Designing a minibinder against a Flavobacteriaceae lipocalin-like domain-containing protein

The surface our binder covers is mostly loop, with a little helix and strand, and it mixes hydrophobic side chains, acidic groups and exposed backbone. It belongs to a lipocalin-like domain-containing protein from Flavobacteriaceae.

Here is the target sequence: MGNLIYKLFLIVILSLTFTSCNNDDDKNDLESLNGDYSGTFTVVYLNGDTFSNAVTLSFNEGKNYKSSGNGNNNDFYPAGGSGPYEMRNSKITFSDNNIWLAHFDWNLILSGEYGYSINGNELNIFANRTEFGLYKYELLK

And here is the starting binder, whose 73 residues meet the target through two helices: QRKLTKEEYEEFMKDLIEQYDKYEKKYEKYEDQILTGTGGSLEENKDNLRKAAHRLDQVLDQMAKVMKRYYGQ

Structure prediction before any mutation:
Amino acid sequence: MGNLIYKLFLIVILSLTFTSCNNDDDKNDLESLNGDYSGTFTVVYLNGDTFSNAVTLSFNEGKNYKSSGNGNNNDFYPAGGSGPYEMRNSKITFSDNNIWLAHFDWNLILSGEYGYSINGNELNIFANRTEFGLYKYELLK
Amino acid sequence: QRKLTKEEYEEFMKDLIEQYDKYEKKYEKYEDQILTGTGGSLEENKDNLRKAAHRLDQVLDQMAKVMKRYYGQ
């Protein structure tokens, strides 16, 4: 019984937070996003420990992304991720289509829903995975 | 993306089945520790249960990808 009221309340809150999100804003961001970026991927875990690695990220015409990194010194870092992406409601959702062996830390693959900001050549992609940590891609075009 | 060979499919699935079995056992362990009040603290057991459940979901997602890459869905 309370779950329905909670879900309706969440829908209203999400609608309010995204009511100013229109197709024109997503279109401009989609076009601005296209290209090749490089920078740093960082995870700040709940206990304060950090993971950090250099990363490249490319976007192709609102269809596919490809990420790569240097995994030479970190055998559990997959150093990649690629597949379709979608921009909606001021978020980017990445869908990784790769298959990963179980010795990798699959939590370090660029996949799922992220917030973002674009400021000139700077692209910041971020997510608060409240049970795991703060994920950040700090990128330059 | 190229399709997987039979050998690649079998290797990935064997690895994933082993992971599923491992984390299913961990899930059951932490669930039992919560119910019986044993093992680590309640908070630690809940956290480990959540992590095991998350890993099981990830394993199922990987299995789906492997099947798609082999059967061509």

Every structure and binding effect I describe comes from computational prediction, not laboratory measurement. Each variant is made from the best design so far and compared with it.

Variant 1. The binder with Leu16Arg is predicted to underperform the starting design. Leu16, in the first helix, rests against the target's Trp106, while the arginine variant cannot be placed reliably. A long, charged side chain probably fits poorly into this hydrophobic contact.

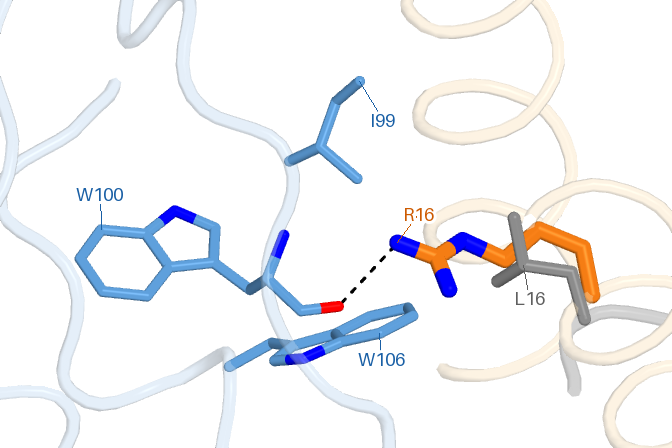
Leu16Arg beside target Ile99, Trp100 and Trp106, with the old side chain gray, the new one orange and target residues blue. Only one of the repeated predictions is pictured each time, with dashes for its possible hydrogen bonds; only those that persist from model to model count as bonds in the text.

Variant 2. Predicted binding with Gln58Ser worsens. From the second helix, Gln58 touches target Trp106 and hydrogen-bonds to Asn107. Serine gives no dependable binding geometry, and may be too short to do either job.

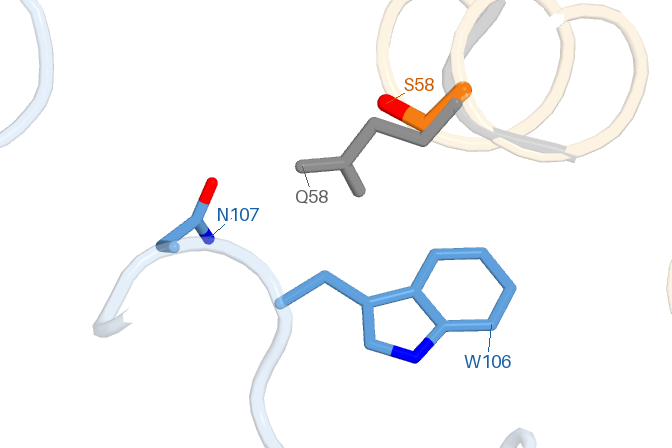
Gln58Ser, overlaid on the earlier pose, with target Trp106 and Asn107.

Variant 3. Following Phe12Asp, computed affinity decreases sharply. Phe12, in the first helix, lies against target Ile99 and Leu101; with aspartate, the binder's placement is uncertain. A small, charged group presumably cannot replace a ring covering two hydrophobic side chains.

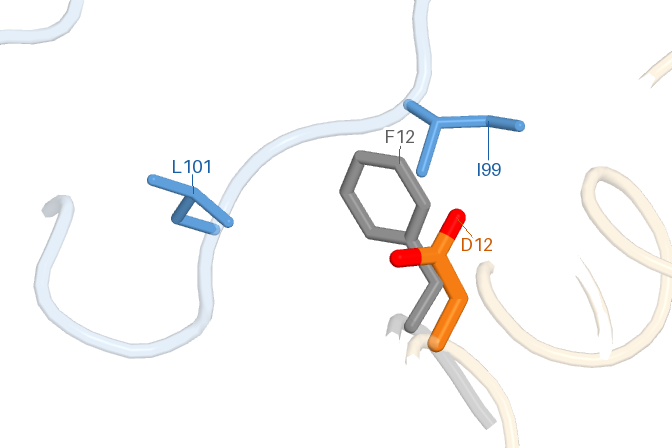
Phe12Asp with target Ile99 and Leu101.

Variant 4. Gln58Thr is expected to make a looser binder. Glutamine's contacts with target Trp106 and Asn107 again give way to an unresolved arrangement. Serine and threonine are both polar but short, which suggests that this position needs reach.

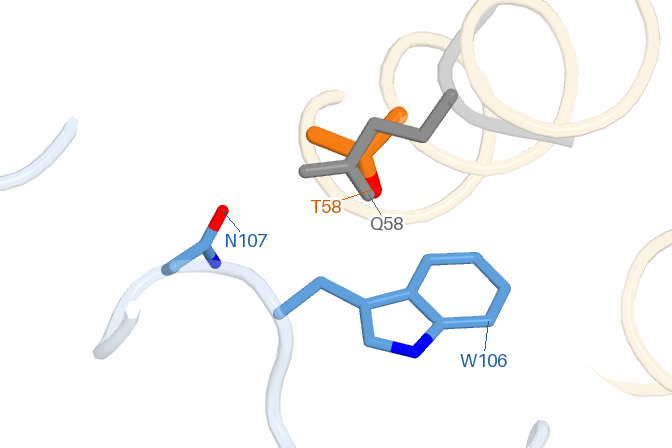
Gln58Thr with target Trp106 and Asn107.

Variant 5. The modelled effect of Asp15Tyr on binding is a large reduction. Asp15, in the first helix, hydrogen-bonds to the backbone of target Ala102. Tyrosine may crowd that loop, although we have no trustworthy pose to check.

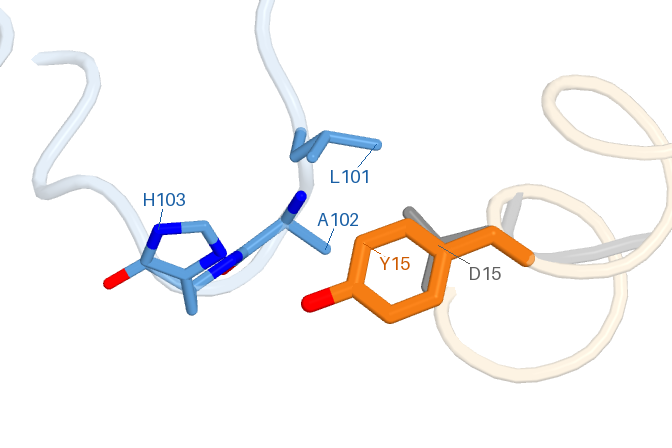
Asp15Tyr, overlaid on the earlier pose, with target Leu101, Ala102 and His103.

Variant 6. Predicted affinity after Gln19Phe stands below that of the starting design. Gln19, also in the first helix, touches target Ala102. The phenylalanine variant finds no clear placement, perhaps because a rigid ring is awkward against this loop.

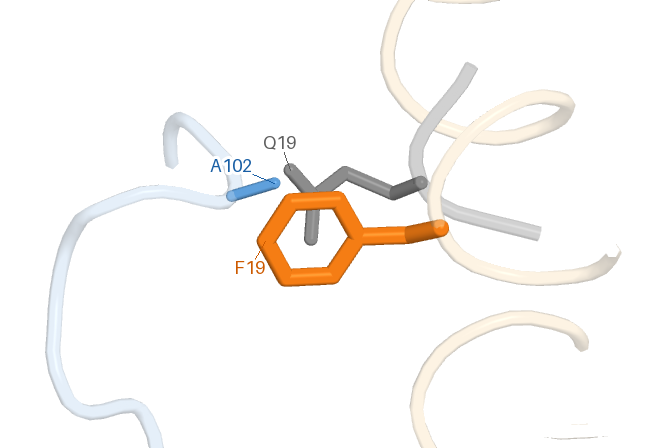
Gln19Phe with target Ala102.

Variant 7. The binder with Arg55Pro underperforms in the prediction. Arg55 hydrogen-bonds to the target backbone at Ala102 and leans on Trp106; with proline, the complex is poorly defined. Proline cannot donate that bond, and may also distort the second helix.

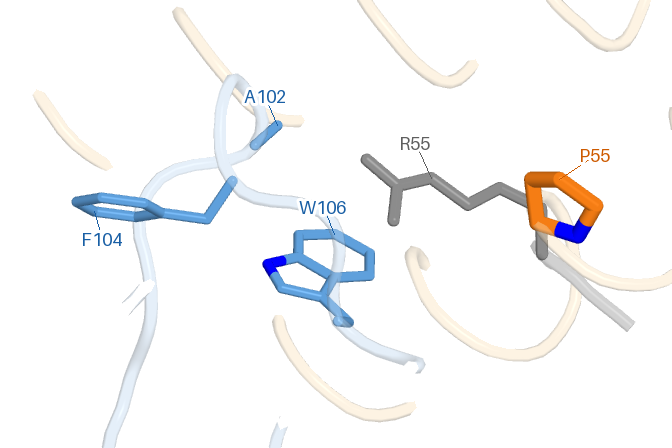
Arg55Pro with target Ala102, Phe104 and Trp106.

Variant 8. Modelled binding with Gln62Leu worsens. Gln62, in the second helix, hydrogen-bonds to the backbone of target Trp100 and contacts Trp106. Leucine leaves the pose in doubt. It has comparable size but no polar tip, so the hydrogen bond probably matters.

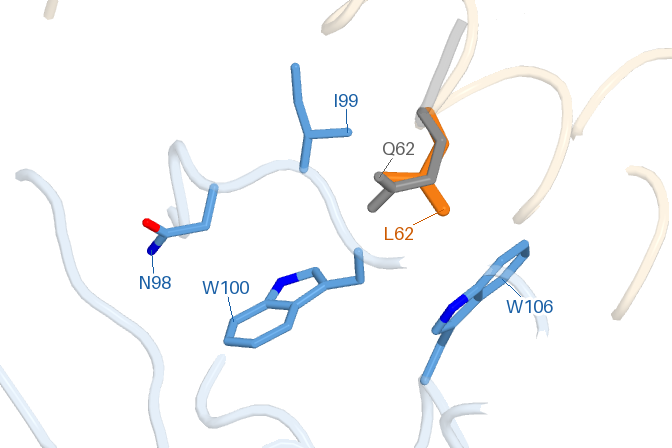
Gln62Leu with target Asn98, Ile99, Trp100 and Trp106.

Variant 9. Arg55Tyr is predicted to loosen binding. Where arginine engages target Ala102 and Trp106, tyrosine yields no convincing arrangement. Since tyrosine is much easier on a helix than proline, I infer that arginine's own contacts count.

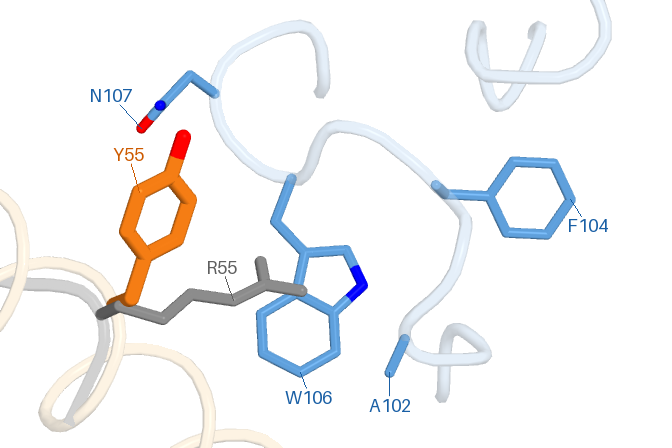
Arg55Tyr, overlaid on the earlier pose, with target Ala102, Phe104, Trp106 and Asn107.

Variant 10. The computed effect of Lys65Arg on binding is an improvement. In the second helix, arginine keeps lysine's salt bridge to target Asp96 and its hydrogen bonds to the Asp96 and Asn98 backbone, and adds packing against Asn97. Its broad, flat tip may suit this loop better. The pose also shifts: binder Lys51 meets target Glu131, binder Gln62 bonds to the target backbone at Asn98, and binder Asp15 loses its bond to target Ala102. We carry Arg65 forward.

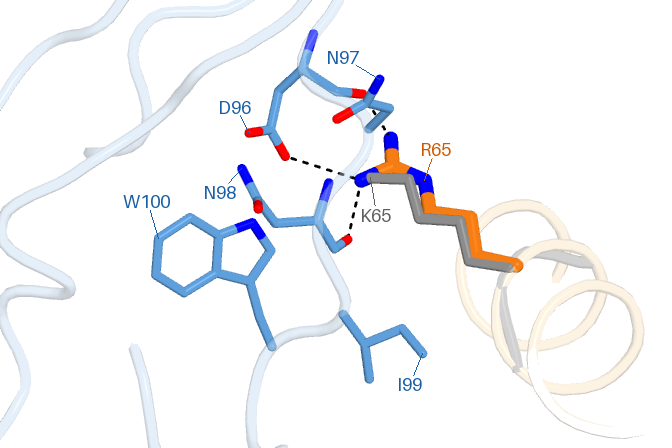
Lys65Arg, with the old binder overlaid on the new pose, beside target Asp96 through Trp100.

Variant 11. Predicted affinity after Asp47Met stands above that of the best design so far. Asp47, in the second helix, has no consistent contact with the target, whereas methionine reaches target Leu46 and Glu131. A flexible nonpolar chain seems to extend the interface, and removing a negative charge near Glu131 may help too. We keep Met47.

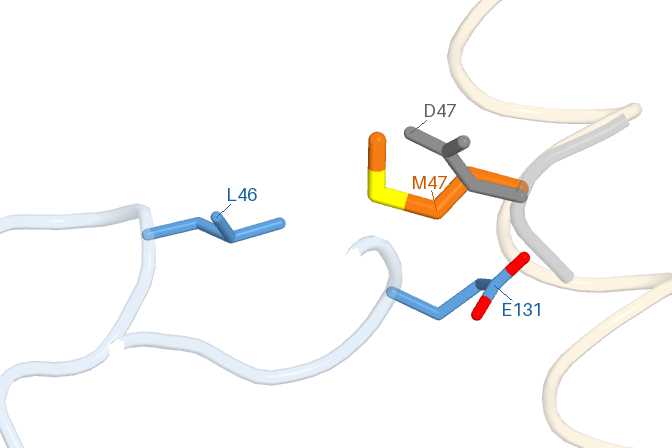
Asp47Met with target Leu46 and Glu131.

Variant 12. The binder with Arg55Phe is predicted to underperform the best design so far. Phenylalanine touches target Phe132, but gives up arginine's backbone bond to Ala102 and its contact with Trp106. The new aromatic contact apparently does not repay those losses.

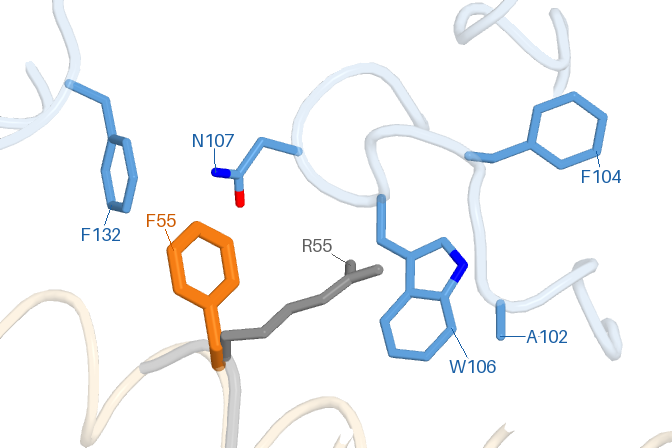
Arg55Phe with target Ala102, Phe104, Trp106, Asn107 and Phe132.

Variant 13. Computed binding with Arg65Tyr worsens greatly. Tyrosine bonds to the backbone of target Asn97 and lies against Asn97 and Ile99, but the Asp96 salt bridge and the backbone bonds to Asp96 and Asn98 disappear. Elsewhere, binder Leu4 meets target Ile99 and binder Asp15 regains its bond, while binder Met47 and Lys51 leave target Glu131 and binder Gln62 releases target Asn98. The positive charge probably anchors this end of the interface.

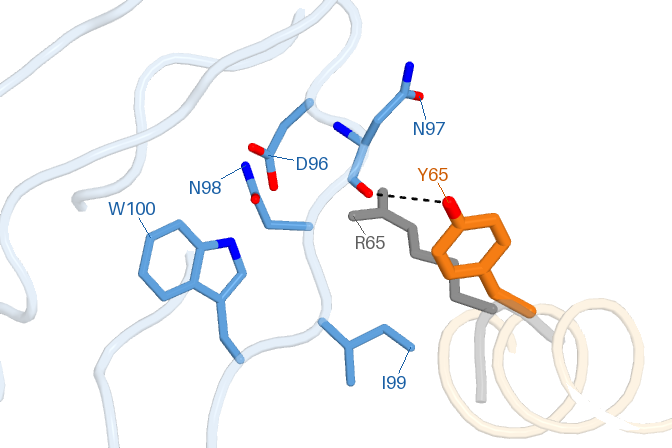
Arg65Tyr with target Asp96 through Trp100.

Variant 14. Following Phe12Asp, now alongside Met47 and Arg65, predicted affinity again decreases steeply. Without the ring against target Ile99 and Leu101, no reliable pose emerges. The gains on the second helix do not appear to make this hydrophobic contact dispensable.

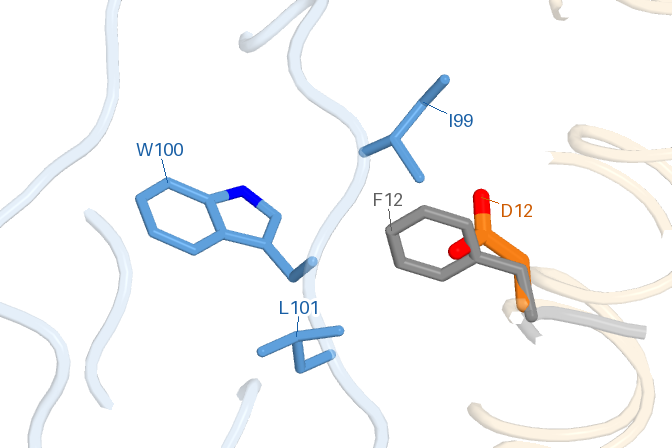
Phe12Asp with target Ile99, Trp100 and Leu101.

Variant 15. Lys51Asn is expected to make a looser binder. Lys51, in the second helix, spans target Glu131 and Phe132. Asparagine keeps only Phe132, and binder Met47 also loses touch with Glu131. Lysine's length, and possibly its charge, may suit that acidic neighbour.

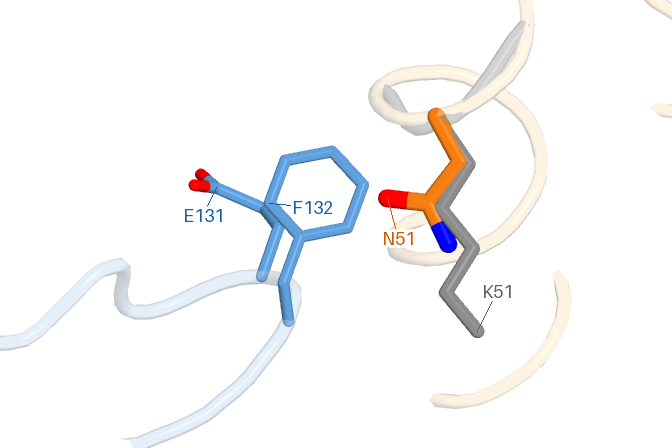
Lys51Asn, with the old binder overlaid on the new pose, beside target Glu131 and Phe132.

Variant 16. The predicted effect of Gln19Glu on binding is an improvement. Glutamate touches target Ala102 just as glutamine does, and binder Asp15 recovers its hydrogen bond to that residue's backbone. That bond may contribute, but the contacts do not explain why the added charge helps. Glu19 joins Met47 and Arg65.

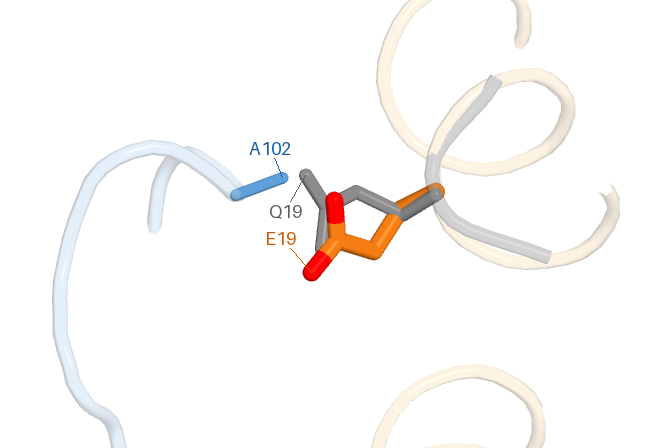
Gln19Glu with target Ala102.

Variant 17. Modelled affinity after Val66Ala stands below that of the best design so far. Val66, in the second helix, sits against target Ile99, which alanine only grazes. The smaller side chain probably leaves this contact underfilled.

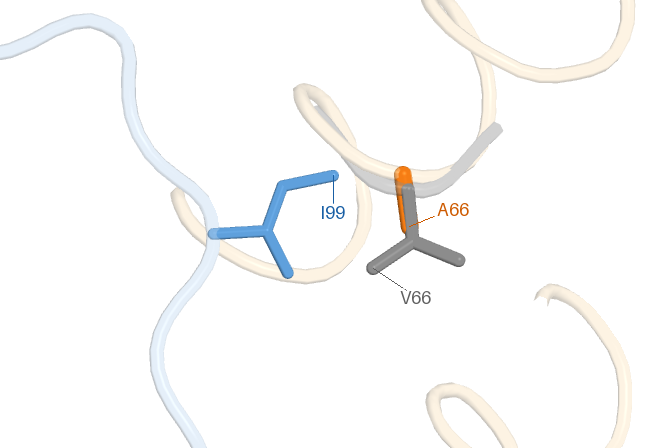
Val66Ala with target Ile99.

Variant 18. The binder with Lys51Tyr falls behind in the prediction. Tyrosine keeps lysine's contact with target Phe132, but both it and binder Met47 miss target Glu131. Asparagine shows the same pattern, so bulk alone seems no substitute for a flexible, positive chain.

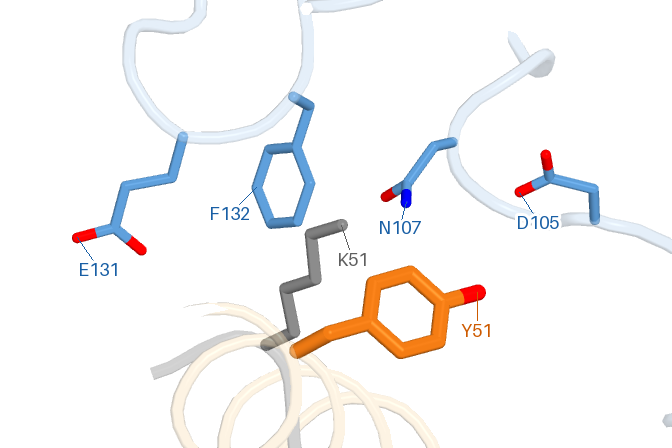
Lys51Tyr with target Asp105, Asn107, Glu131 and Phe132.

Variant 19. Predicted binding with Val66Asn holds about level. Like valine, asparagine rests against target Ile99, suggesting that size matters more here than hydrophobicity. Binder Leu4 also reaches Ile99, while binder Asp15 and Glu19 lose their contacts with target Ala102, so gains and losses may cancel. We stay with Val66.

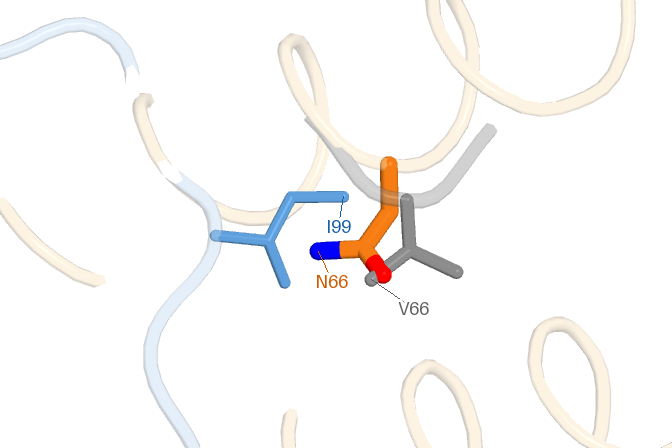
Val66Asn with target Ile99.

The best design overall is therefore variant 16, which combines Gln19Glu, Asp47Met and Lys65Arg. It is predicted to bind far better than the start, with a confidently modelled interface.

Here is its sequence: QRKLTKEEYEEFMKDLIEEYDKYEKKYEKYEDQILTGTGGSLEENKMNLRKAAHRLDQVLDQMARVMKRYYGQ

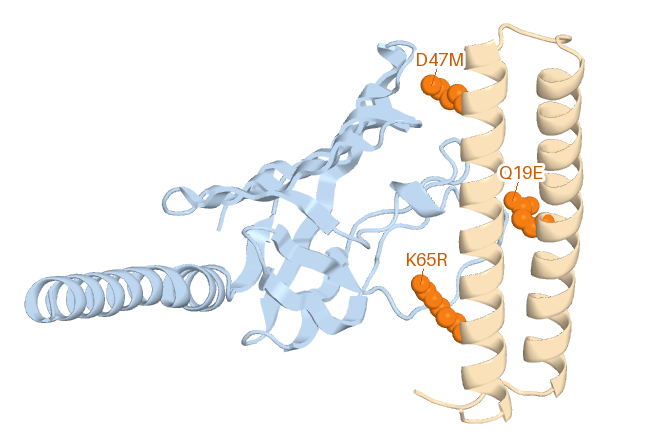
The final complex, with the target pale blue, the binder pale orange and the side chains from Gln19Glu, Asp47Met and Lys65Arg as orange spheres.

So what does this target want? On the binder's first helix, the predictions favor hydrophobic side chains, with Phe12 against target Ile99 and Leu101, and Leu16 against target Trp106. Beside target Ala102, they favor the binder's acidic Asp15 and Glu19.

On the second helix, they favor long hydrogen-bonding side chains: Arg55 and Gln62 for the target's loop backbone, Gln58 for target Asn107, and Arg65 for both the backbone and the charge of target Asp96. Around target Glu131 they prefer the binder's flexible Met47 and Lys51, and binder position 66 needs enough bulk to meet target Ile99.

In the binder, the predictions argue against aspartate at 12, arginine at 16, shorter side chains at 51, 58 or 66, proline at 55 and leucine at 62. They also disfavor the aromatic rings tried at 15, 19, 51, 55 and 65. On this surface, they reward covering the hydrophobic patches while keeping polar partners for the exposed backbone.